The target is an ester cyclase from Bacteroidota.

Its sequence is: MNTTNKSIVIDFIEQIWNLNQFEKMDTYISDDFIDYSLPSTLPTNKKGMKNWIIGTGKSFEHKTIIDTIVSEEDNVIVKIKMNLKHIGVWRGINPTDLNIKTEGYRYYKLKNKKITAHWALIDGNAIQNQLIPFKNRNTC

The binder we start from is: NSNYDPNLTPAEQKEFIRRKFLALIDILKFILDKKEKPGSSDTADLKRLLAEVQAILANHDAQ

Backbone model:
């Protein structure tokens, strides 16, 4: 049975994002990996992506659910949903313990059966609107 | 999350997000163009995702 680019992305999401098995990071992510969607406060490499996932877990208990996954050649696009429980500070909002949902898209490029690039568009406004019905003012 | 830059005004944030939707549309179109065979399961999913993202962008532009 041959490993496909889809199966690599599916396993990466499950083992790393959902199960926090960061010791397996090198199985999925190449050493020359670039993340084009991390904030400027993080490095754009594998360590930056790991730190982003860890940071997300500090603010939310989170579960990523794959809605749709498509691939061609070295490209994989996945539409995701995320179930979140707000357990820590996020964008200045103190934890609410609310269970909320968001959705978004991730694009992965692969080479030699490892992920070499990532882009994301995750709906942060949906998260904020579910936590505080203020128009992005973060008044505490 | 990764779409947020605290140094931008609200209007600049809206344009930043708009550009990311446009980039995603470009990637989806590029991949769809490479799938020249009708009837592949991925082709149907790609067309649906492209239409969905285009609709999200149109709604974003209307706000």

All the structures and binding effects here come from computational prediction, and none from laboratory measurement.

Our first step is Ile27→Gly, in the binder's first helix, where the isoleucine rests against the target's Tyr107. The predicted verdict is greatly improved binding. Gly27 only grazes target Ile77 and Tyr107, but binder Asp5 now meets target Pro39 and Ser40, and binder Phe16 meets target Ser37. Some contacts go, including a hydrogen bond from binder Lys20 to the backbone of target Ala120. Glycine usually costs a helix stability, so the gain suggests that removing the side chain lets the binder settle better. This variant becomes the parent sequence, on which we build and against which we compare.

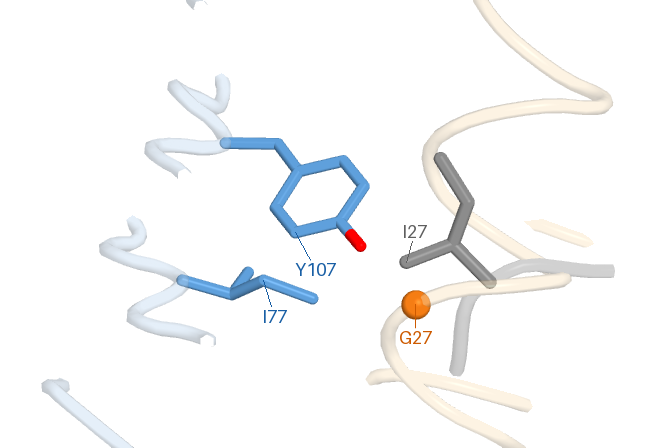
Ile27→Gly beside target Ile77 and Tyr107, with the old residue in gray, the new one in orange and the target's residues in blue. Dashes in these pictures mark polar contacts in a single prediction; the description keeps to bonds found in a majority of the models.

Next the binder is changed by Phe21→Trp, at a first-helix position that leans on target Leu121. What follows for predicted binding is no net effect. Tryptophan keeps that contact and reaches target Tyr105, and binder Lys20 regains its backbone hydrogen bond. There seems to be room for a larger ring but little reward, and we keep the parent sequence.

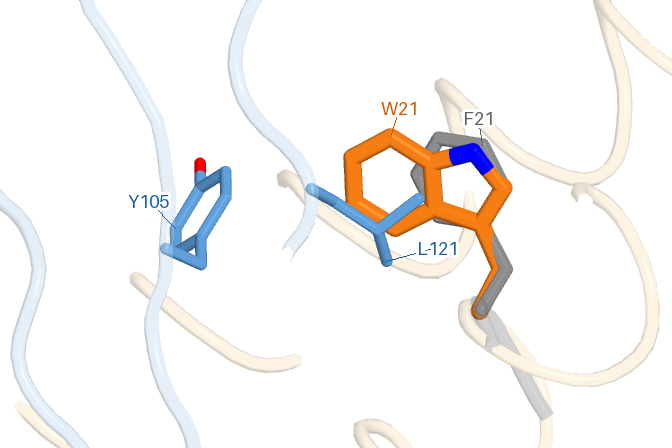
Phe21→Trp with target Tyr105 and Leu121.

Now take Asn1→Glu together with Leu28→Trp. Asn1, at the tip of the binder's opening loop, touches target Arg91, while Leu28, in the first helix, touches target Ile77. Provided both mutations are present, the binder's hold is expected to loosen sharply. Glu1 forms a backbone-to-backbone hydrogen bond with target Ile122, and Trp28 spreads across target Ile77, Tyr105 and Tyr107, but binder Ile31, Lys34 and Leu49 each lose some packing. The bulky ring may lever the helices away, though we cannot separate the two mutations. Neither is kept.

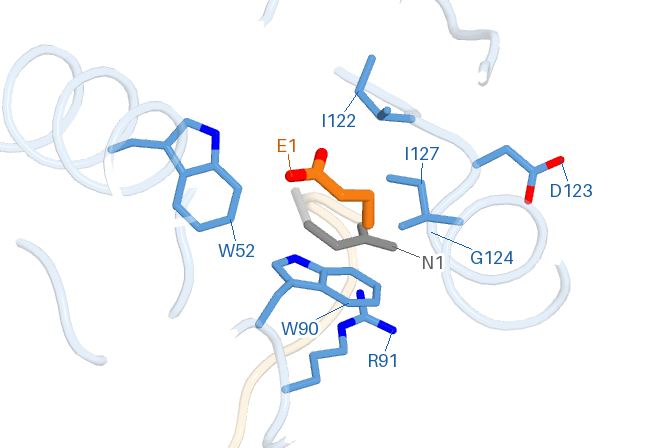
Asn1→Glu among target residues including Trp52, Arg91 and Ile122.

The following step pairs Ser2→Asp with Phe16→Lys. The loop serine only brushes the target around Trp52 and Ile122, and Phe16, in the first helix, lies against target Ser37. The computed verdict is essentially unchanged binding. Asp2 pairs its backbone with that of target Ile122, and Lys16 hydrogen-bonds to the backbone of target Leu38. These polar contacts may simply make up for the lost ring. The parent sequence stays.

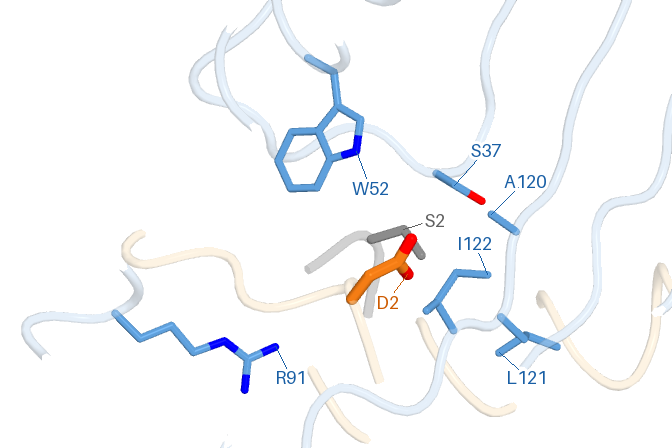
Ser2→Asp near target Ser37, Trp52, Arg91 and Ile122.

Phe30→Asp alters the first helix where its ring lies on target Glu73 and Asn75. No net effect on binding is predicted. Aspartate hydrogen-bonds to Asn75, so this polar patch appears to accept a small polar partner about as well as a ring. We keep Phe30.

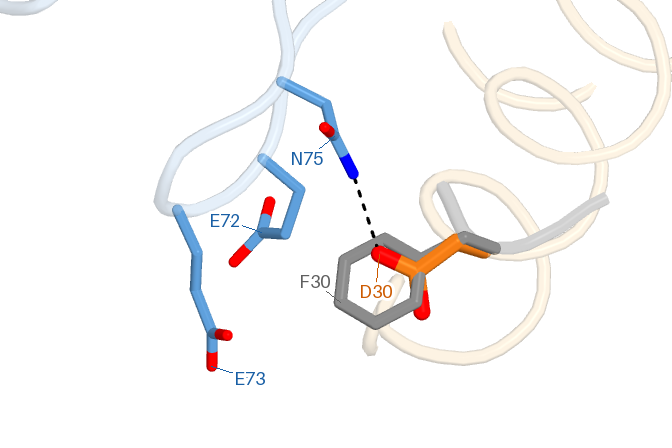
Phe30→Asp with target Glu72, Glu73 and Asn75.

Consider Lys20→Val with Gly27→Met, both in the first helix. Lys20 lies along target Ser37 and Leu121, and Gly27 scarcely reaches target Ile77 and Tyr107. With this pair present, the modelled hold loosens greatly. Val20 retains only Leu121, while Met27 presses on target Asn75, Ile77 and Tyr107, and nearby binder Phe30 and Ile31 lose contacts. That fits the idea that bulk at position 27 props the helix away, although the valine may also contribute. We drop both.

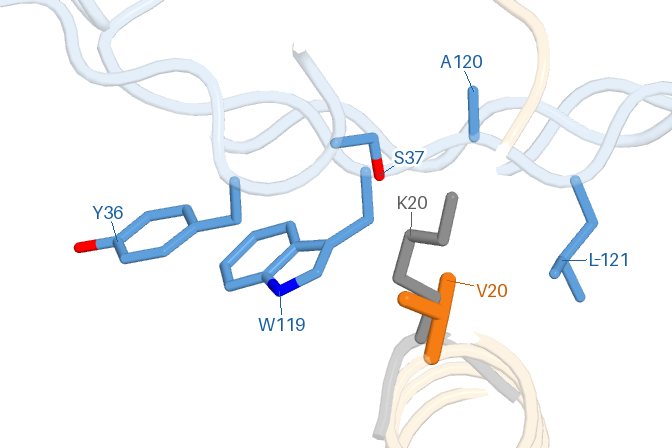
Lys20→Val beside target Tyr36, Ser37, Trp119, Ala120 and Leu121.

In the binder's second helix, Asp45→Asn removes the charge from a residue touching target Thr68. The verdict is that predicted binding stays about the same. Asparagine has a similar shape and makes the same contact, which suggests that the charge matters little. The parent sequence stands.

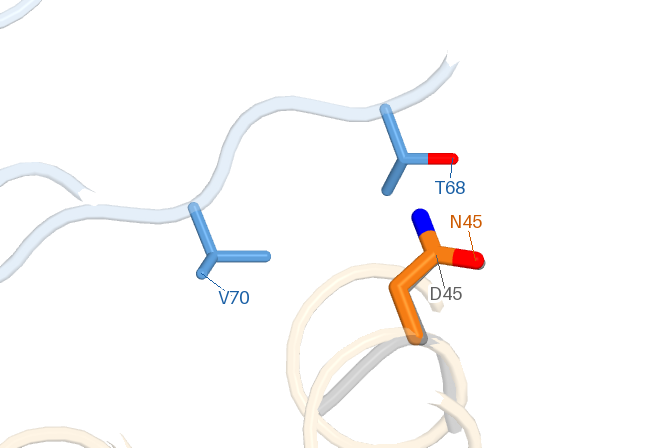
Asp45→Asn with target Thr68 and Val70.

The binder is next changed by Ser2→Phe and Phe30→Asn. Recall that the loop serine hardly engages the target, while Phe30 covers target Glu73 and Asn75. What follows in the prediction is no real shift in binding. Phe2 nestles among target Trp52, Thr56, Ile122 and Ile127, with its backbone hydrogen-bonded to Arg91. Asn30 bonds to target Asn75, as aspartate does. The contacts do not explain why the added packing brings no gain, and neither mutation goes forward.

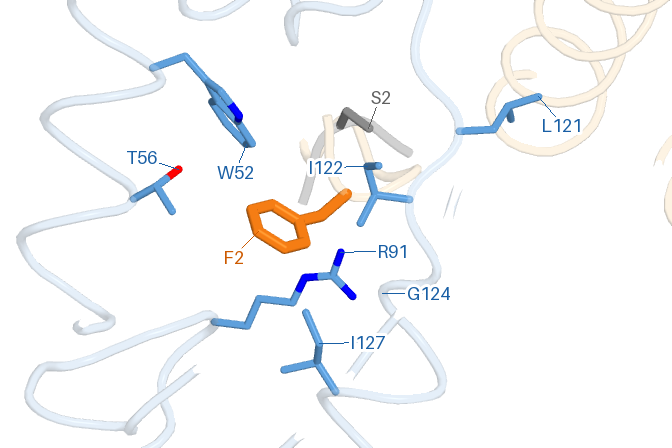
Ser2→Phe among target Trp52, Thr56, Arg91, Ile122 and Ile127.

Also in the opening loop, Asn7→Thr replaces a residue that hydrogen-bonds to target Ser40. With threonine present, the binder's grip is expected to hold steady. The bond to Ser40 survives, although binder Lys34 loses its packing against target Glu73. Either small polar side chain seems able to serve, and we stay with Asn7.

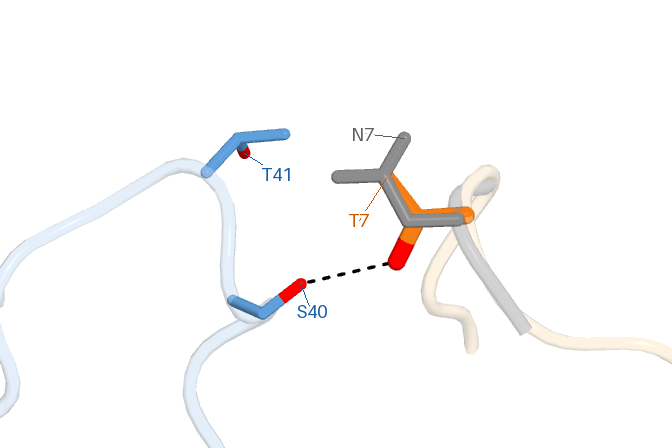
Asn7→Thr beside target Ser40 and Thr41.

Close by is Asp5→Tyr. The aspartate sits against target Pro39 and Ser40, hydrogen-bonding to both the backbone and the side chain of the serine. The modelled verdict is roughly unchanged binding. Tyrosine keeps only the Pro39 contact, while binder Lys20 recovers its bond to the backbone of target Ala120. Perhaps these changes offset each other, or the loop's bonds are worth little in competition with water. Asp5 remains.

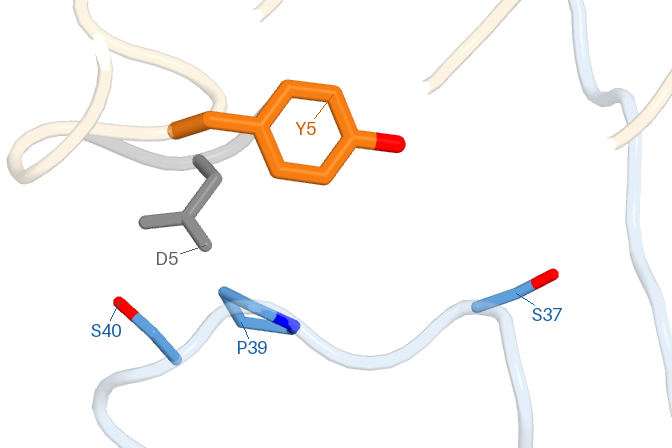
Asp5→Tyr with target Ser37, Pro39 and Ser40.

Back in the first helix, we apply Ile17→Gln and Lys34→Met. Ile17 only skims target Leu121, whereas Lys34 lies against target Glu72 and Glu73 and forms a salt bridge with the latter. What follows for computed binding is impairment. Gln17 remains peripheral, and Met34 touches both glutamates but has no charge to offer them. The lost salt bridge is a plausible cause, though this step does not isolate it. We set the pair aside.

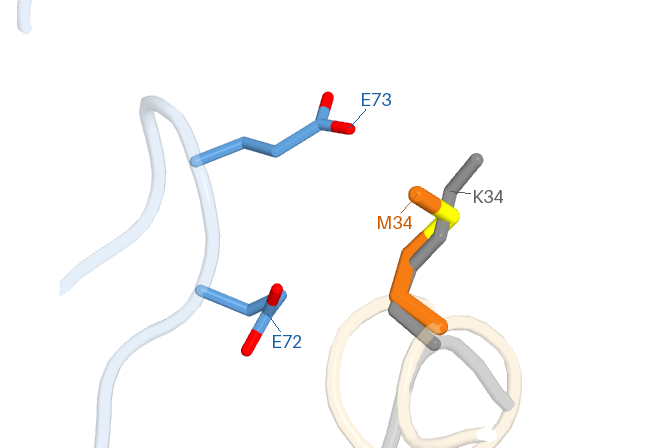
Lys34→Met beside target Glu72 and Glu73.

Now we combine Leu24→Val with Lys34→Phe. Leu24, midway along the first helix, contacts target Ile77 and Tyr105, and Lys34 has its salt bridge to target Glu73. Provided both are present, the predicted hold becomes far looser. Val24 touches target Leu121 instead of its former partners, and Phe34 lies on the glutamates without pairing with their charge. A shorter side chain at 24 and a greasy ring beside acids could both be costly. The parent sequence is retained.

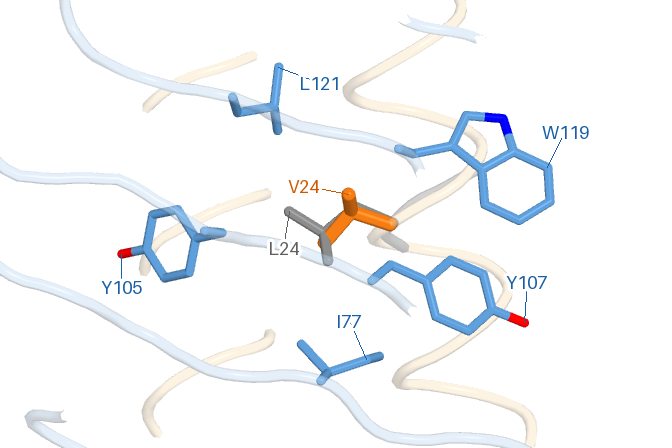
Leu24→Val among target Ile77, Tyr105, Tyr107, Trp119 and Leu121.

Phe21→Tyr adds a hydroxyl to the ring that rests on target Leu121. The verdict on predicted binding is little or no change. Tyrosine touches the same leucine, while binder Lys35 gains packing against target Glu72 and binder Lys34 loses it against target Glu73. The hydroxyl apparently finds no partner on the target, and we do not adopt it.

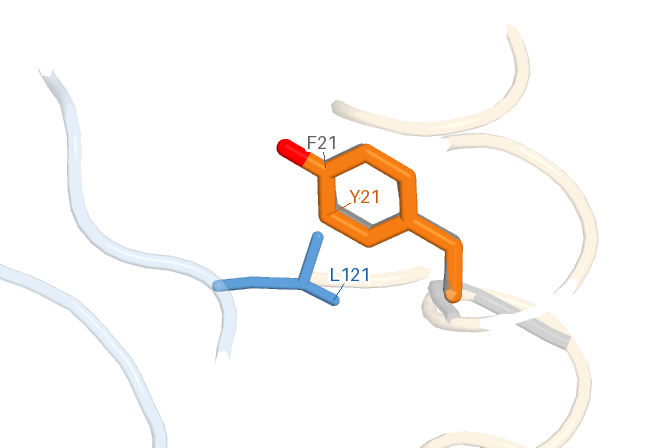
Phe21→Tyr beside target Leu121.

The binder is then changed by Leu24→Ile and Lys34→Arg, revisiting the leucine on target Ile77 and Tyr105 and the lysine paired with target Glu73. No net effect follows for modelled binding. Ile24 shifts to target Leu121, just as valine does, so that shift alone is unlikely to explain the earlier loss. Arg34 preserves the salt bridge, unlike methionine and phenylalanine. This supports a role for positive charge at 34, although isoleucine also preserves the bulk at 24. The parent sequence stays.

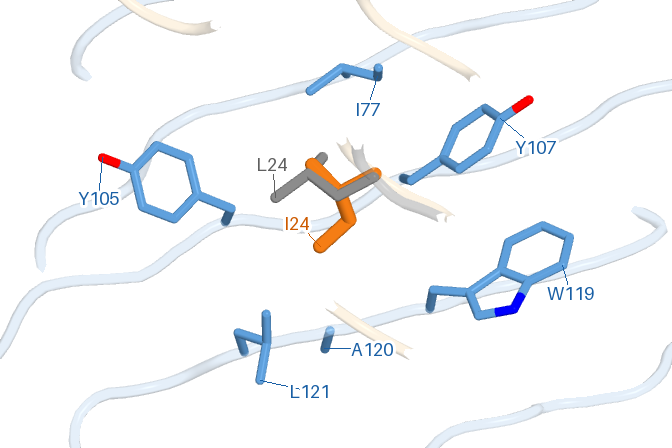
Leu24→Ile near target Ile77, Tyr105, Tyr107 and Leu121.

Lys20→Tyr with Leu28→Phe puts two rings on the first helix. Lys20 touches target Ser37 and Leu121, and Leu28 touches target Ile77. With these mutations in place, the hold is expected to loosen markedly. Tyr20 hydrogen-bonds to the backbone of Ser37 and Phe28 still meets Ile77, but binder Phe16, Leu24 and Phe30 all lose packing. Crowding is a reasonable guess, especially as both aromatic substitutions at 28 accompany large losses, but neither is tested alone. We discard the pair.

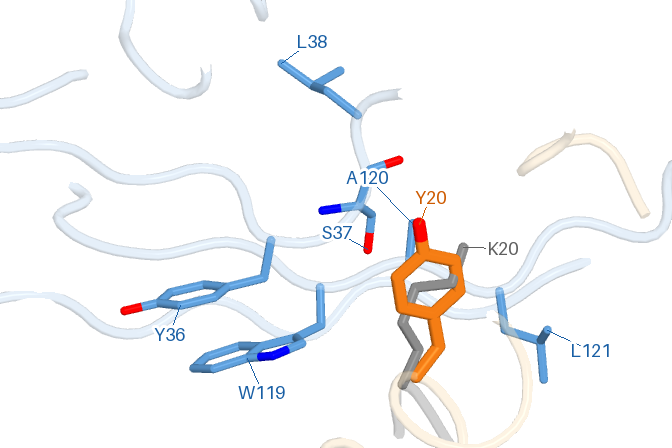
Lys20→Tyr among target Tyr36, Ser37, Leu38, Trp119 and Leu121.

Phe21→Ile exchanges the ring on target Leu121 for a smaller, branched side chain. The predicted verdict is improved binding. Ile21 keeps the contact, and binder Ile56, from the second helix, now reaches Leu121 too. Meanwhile binder Lys20 comes off that leucine, and binder Leu24 comes off target Ile77. Since phenylalanine, tyrosine and tryptophan behave alike here, removing the ring may let both helices close around Leu121. Ile21 joins Gly27 in the parent sequence.

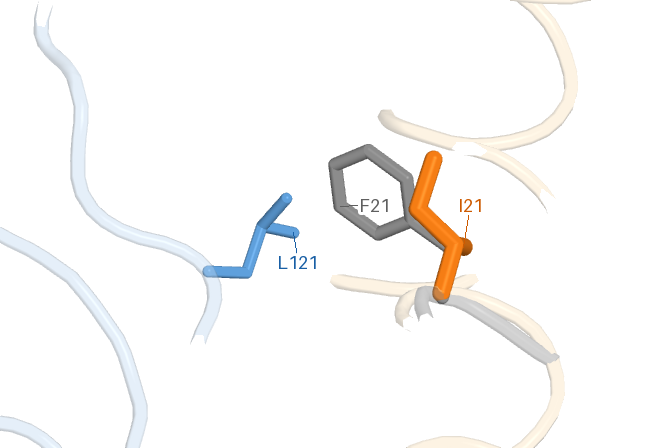
Phe21→Ile beside target Leu121.

We change this binder by Lys20→Met and Pro38→Arg. Lys20 now rests only on target Ser37, and Pro38, at the end of the first helix, has no lasting contact with the target. What follows for computed binding is enhancement. Met20 fits against target Tyr36, Ser37, Trp119 and Ala120, Arg38 forms a salt bridge with target Glu72, and binder Pro6 picks up target Thr41. A flexible nonpolar chain plausibly suits those aromatic neighbours, as a positive charge suits the acidic patch. We cannot divide the credit, and both enter the parent sequence.

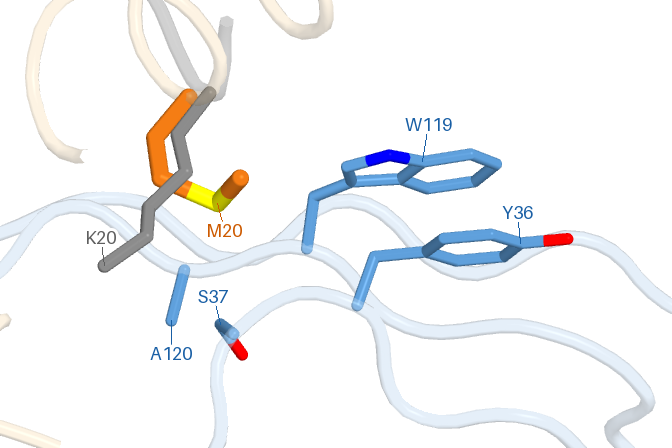
Lys20→Met with target Tyr36, Ser37, Trp119 and Ala120.

In the second helix, Glu52→Asp shortens a side chain that forms a salt bridge with target Lys79 and a hydrogen bond with target Tyr105. Provided aspartate is present, the predicted grip holds about level. Asp52 loses both interactions and just brushes Tyr105. Binder Arg48 also loses a hydrogen bond to target Thr68, but no longer sits near the like charge of Lys79. That relief may offset the losses. We keep Glu52.

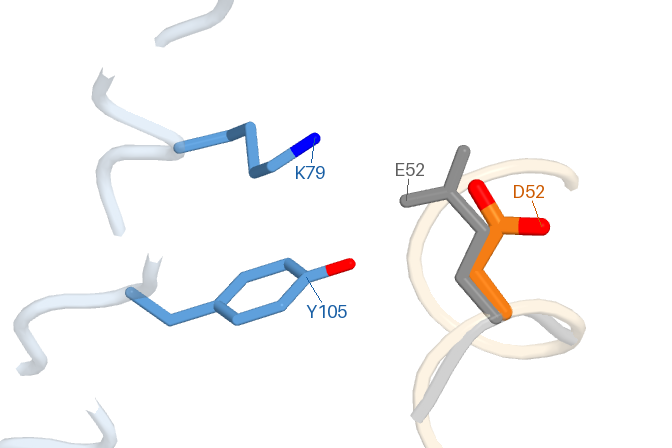
Glu52→Asp beside target Lys79 and Tyr105.

The best design overall therefore carries Lys20→Met, Phe21→Ile, Ile27→Gly and Pro38→Arg. It is predicted to bind far better than the starting sequence, and its interface is modelled with confidence.

Its sequence is: NSNYDPNLTPAEQKEFIRRMILALIDGLKFILDKKEKRGSSDTADLKRLLAEVQAILANHDAQ

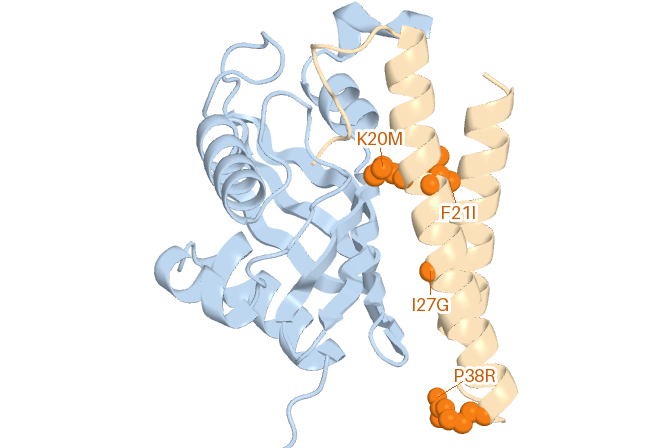
The whole final complex, with the target in pale blue, the binder in pale orange and the side chains that differ from the start as orange spheres.

So what does this target want from a binder? The predictions favor two helices laying mostly aliphatic side chains across its strands. From the first helix, Ile21, Leu24, Leu28 and Ile31 cover target Leu121, Tyr105, Ile77 and Val70, and from the second, Leu46, Leu49, Val53 and Ile56 complete that surface. The clearest preferences, each resting on a single mutation, are glycine at binder position 27, facing target Ile77 and Tyr107, and isoleucine over an aromatic ring at binder position 21.

With less certainty, because the mutations come in pairs, the predictions favor methionine at binder position 20, beside target Tyr36 and Trp119, and positive side chains at binder positions 34 and 38, facing target Glu73 and Glu72. The same caution applies to avoiding rings at 28, valine or tyrosine at 20, valine at 24 and nonpolar residues at 34.

Binder positions 2, 5, 7, 16, 30, 45 and 52 tolerate the substitutions tried, with no predicted gain. Above all, the predictions argue against crowding the contact face of the first helix, where a larger side chain can gain contacts of its own while its neighbours lose theirs.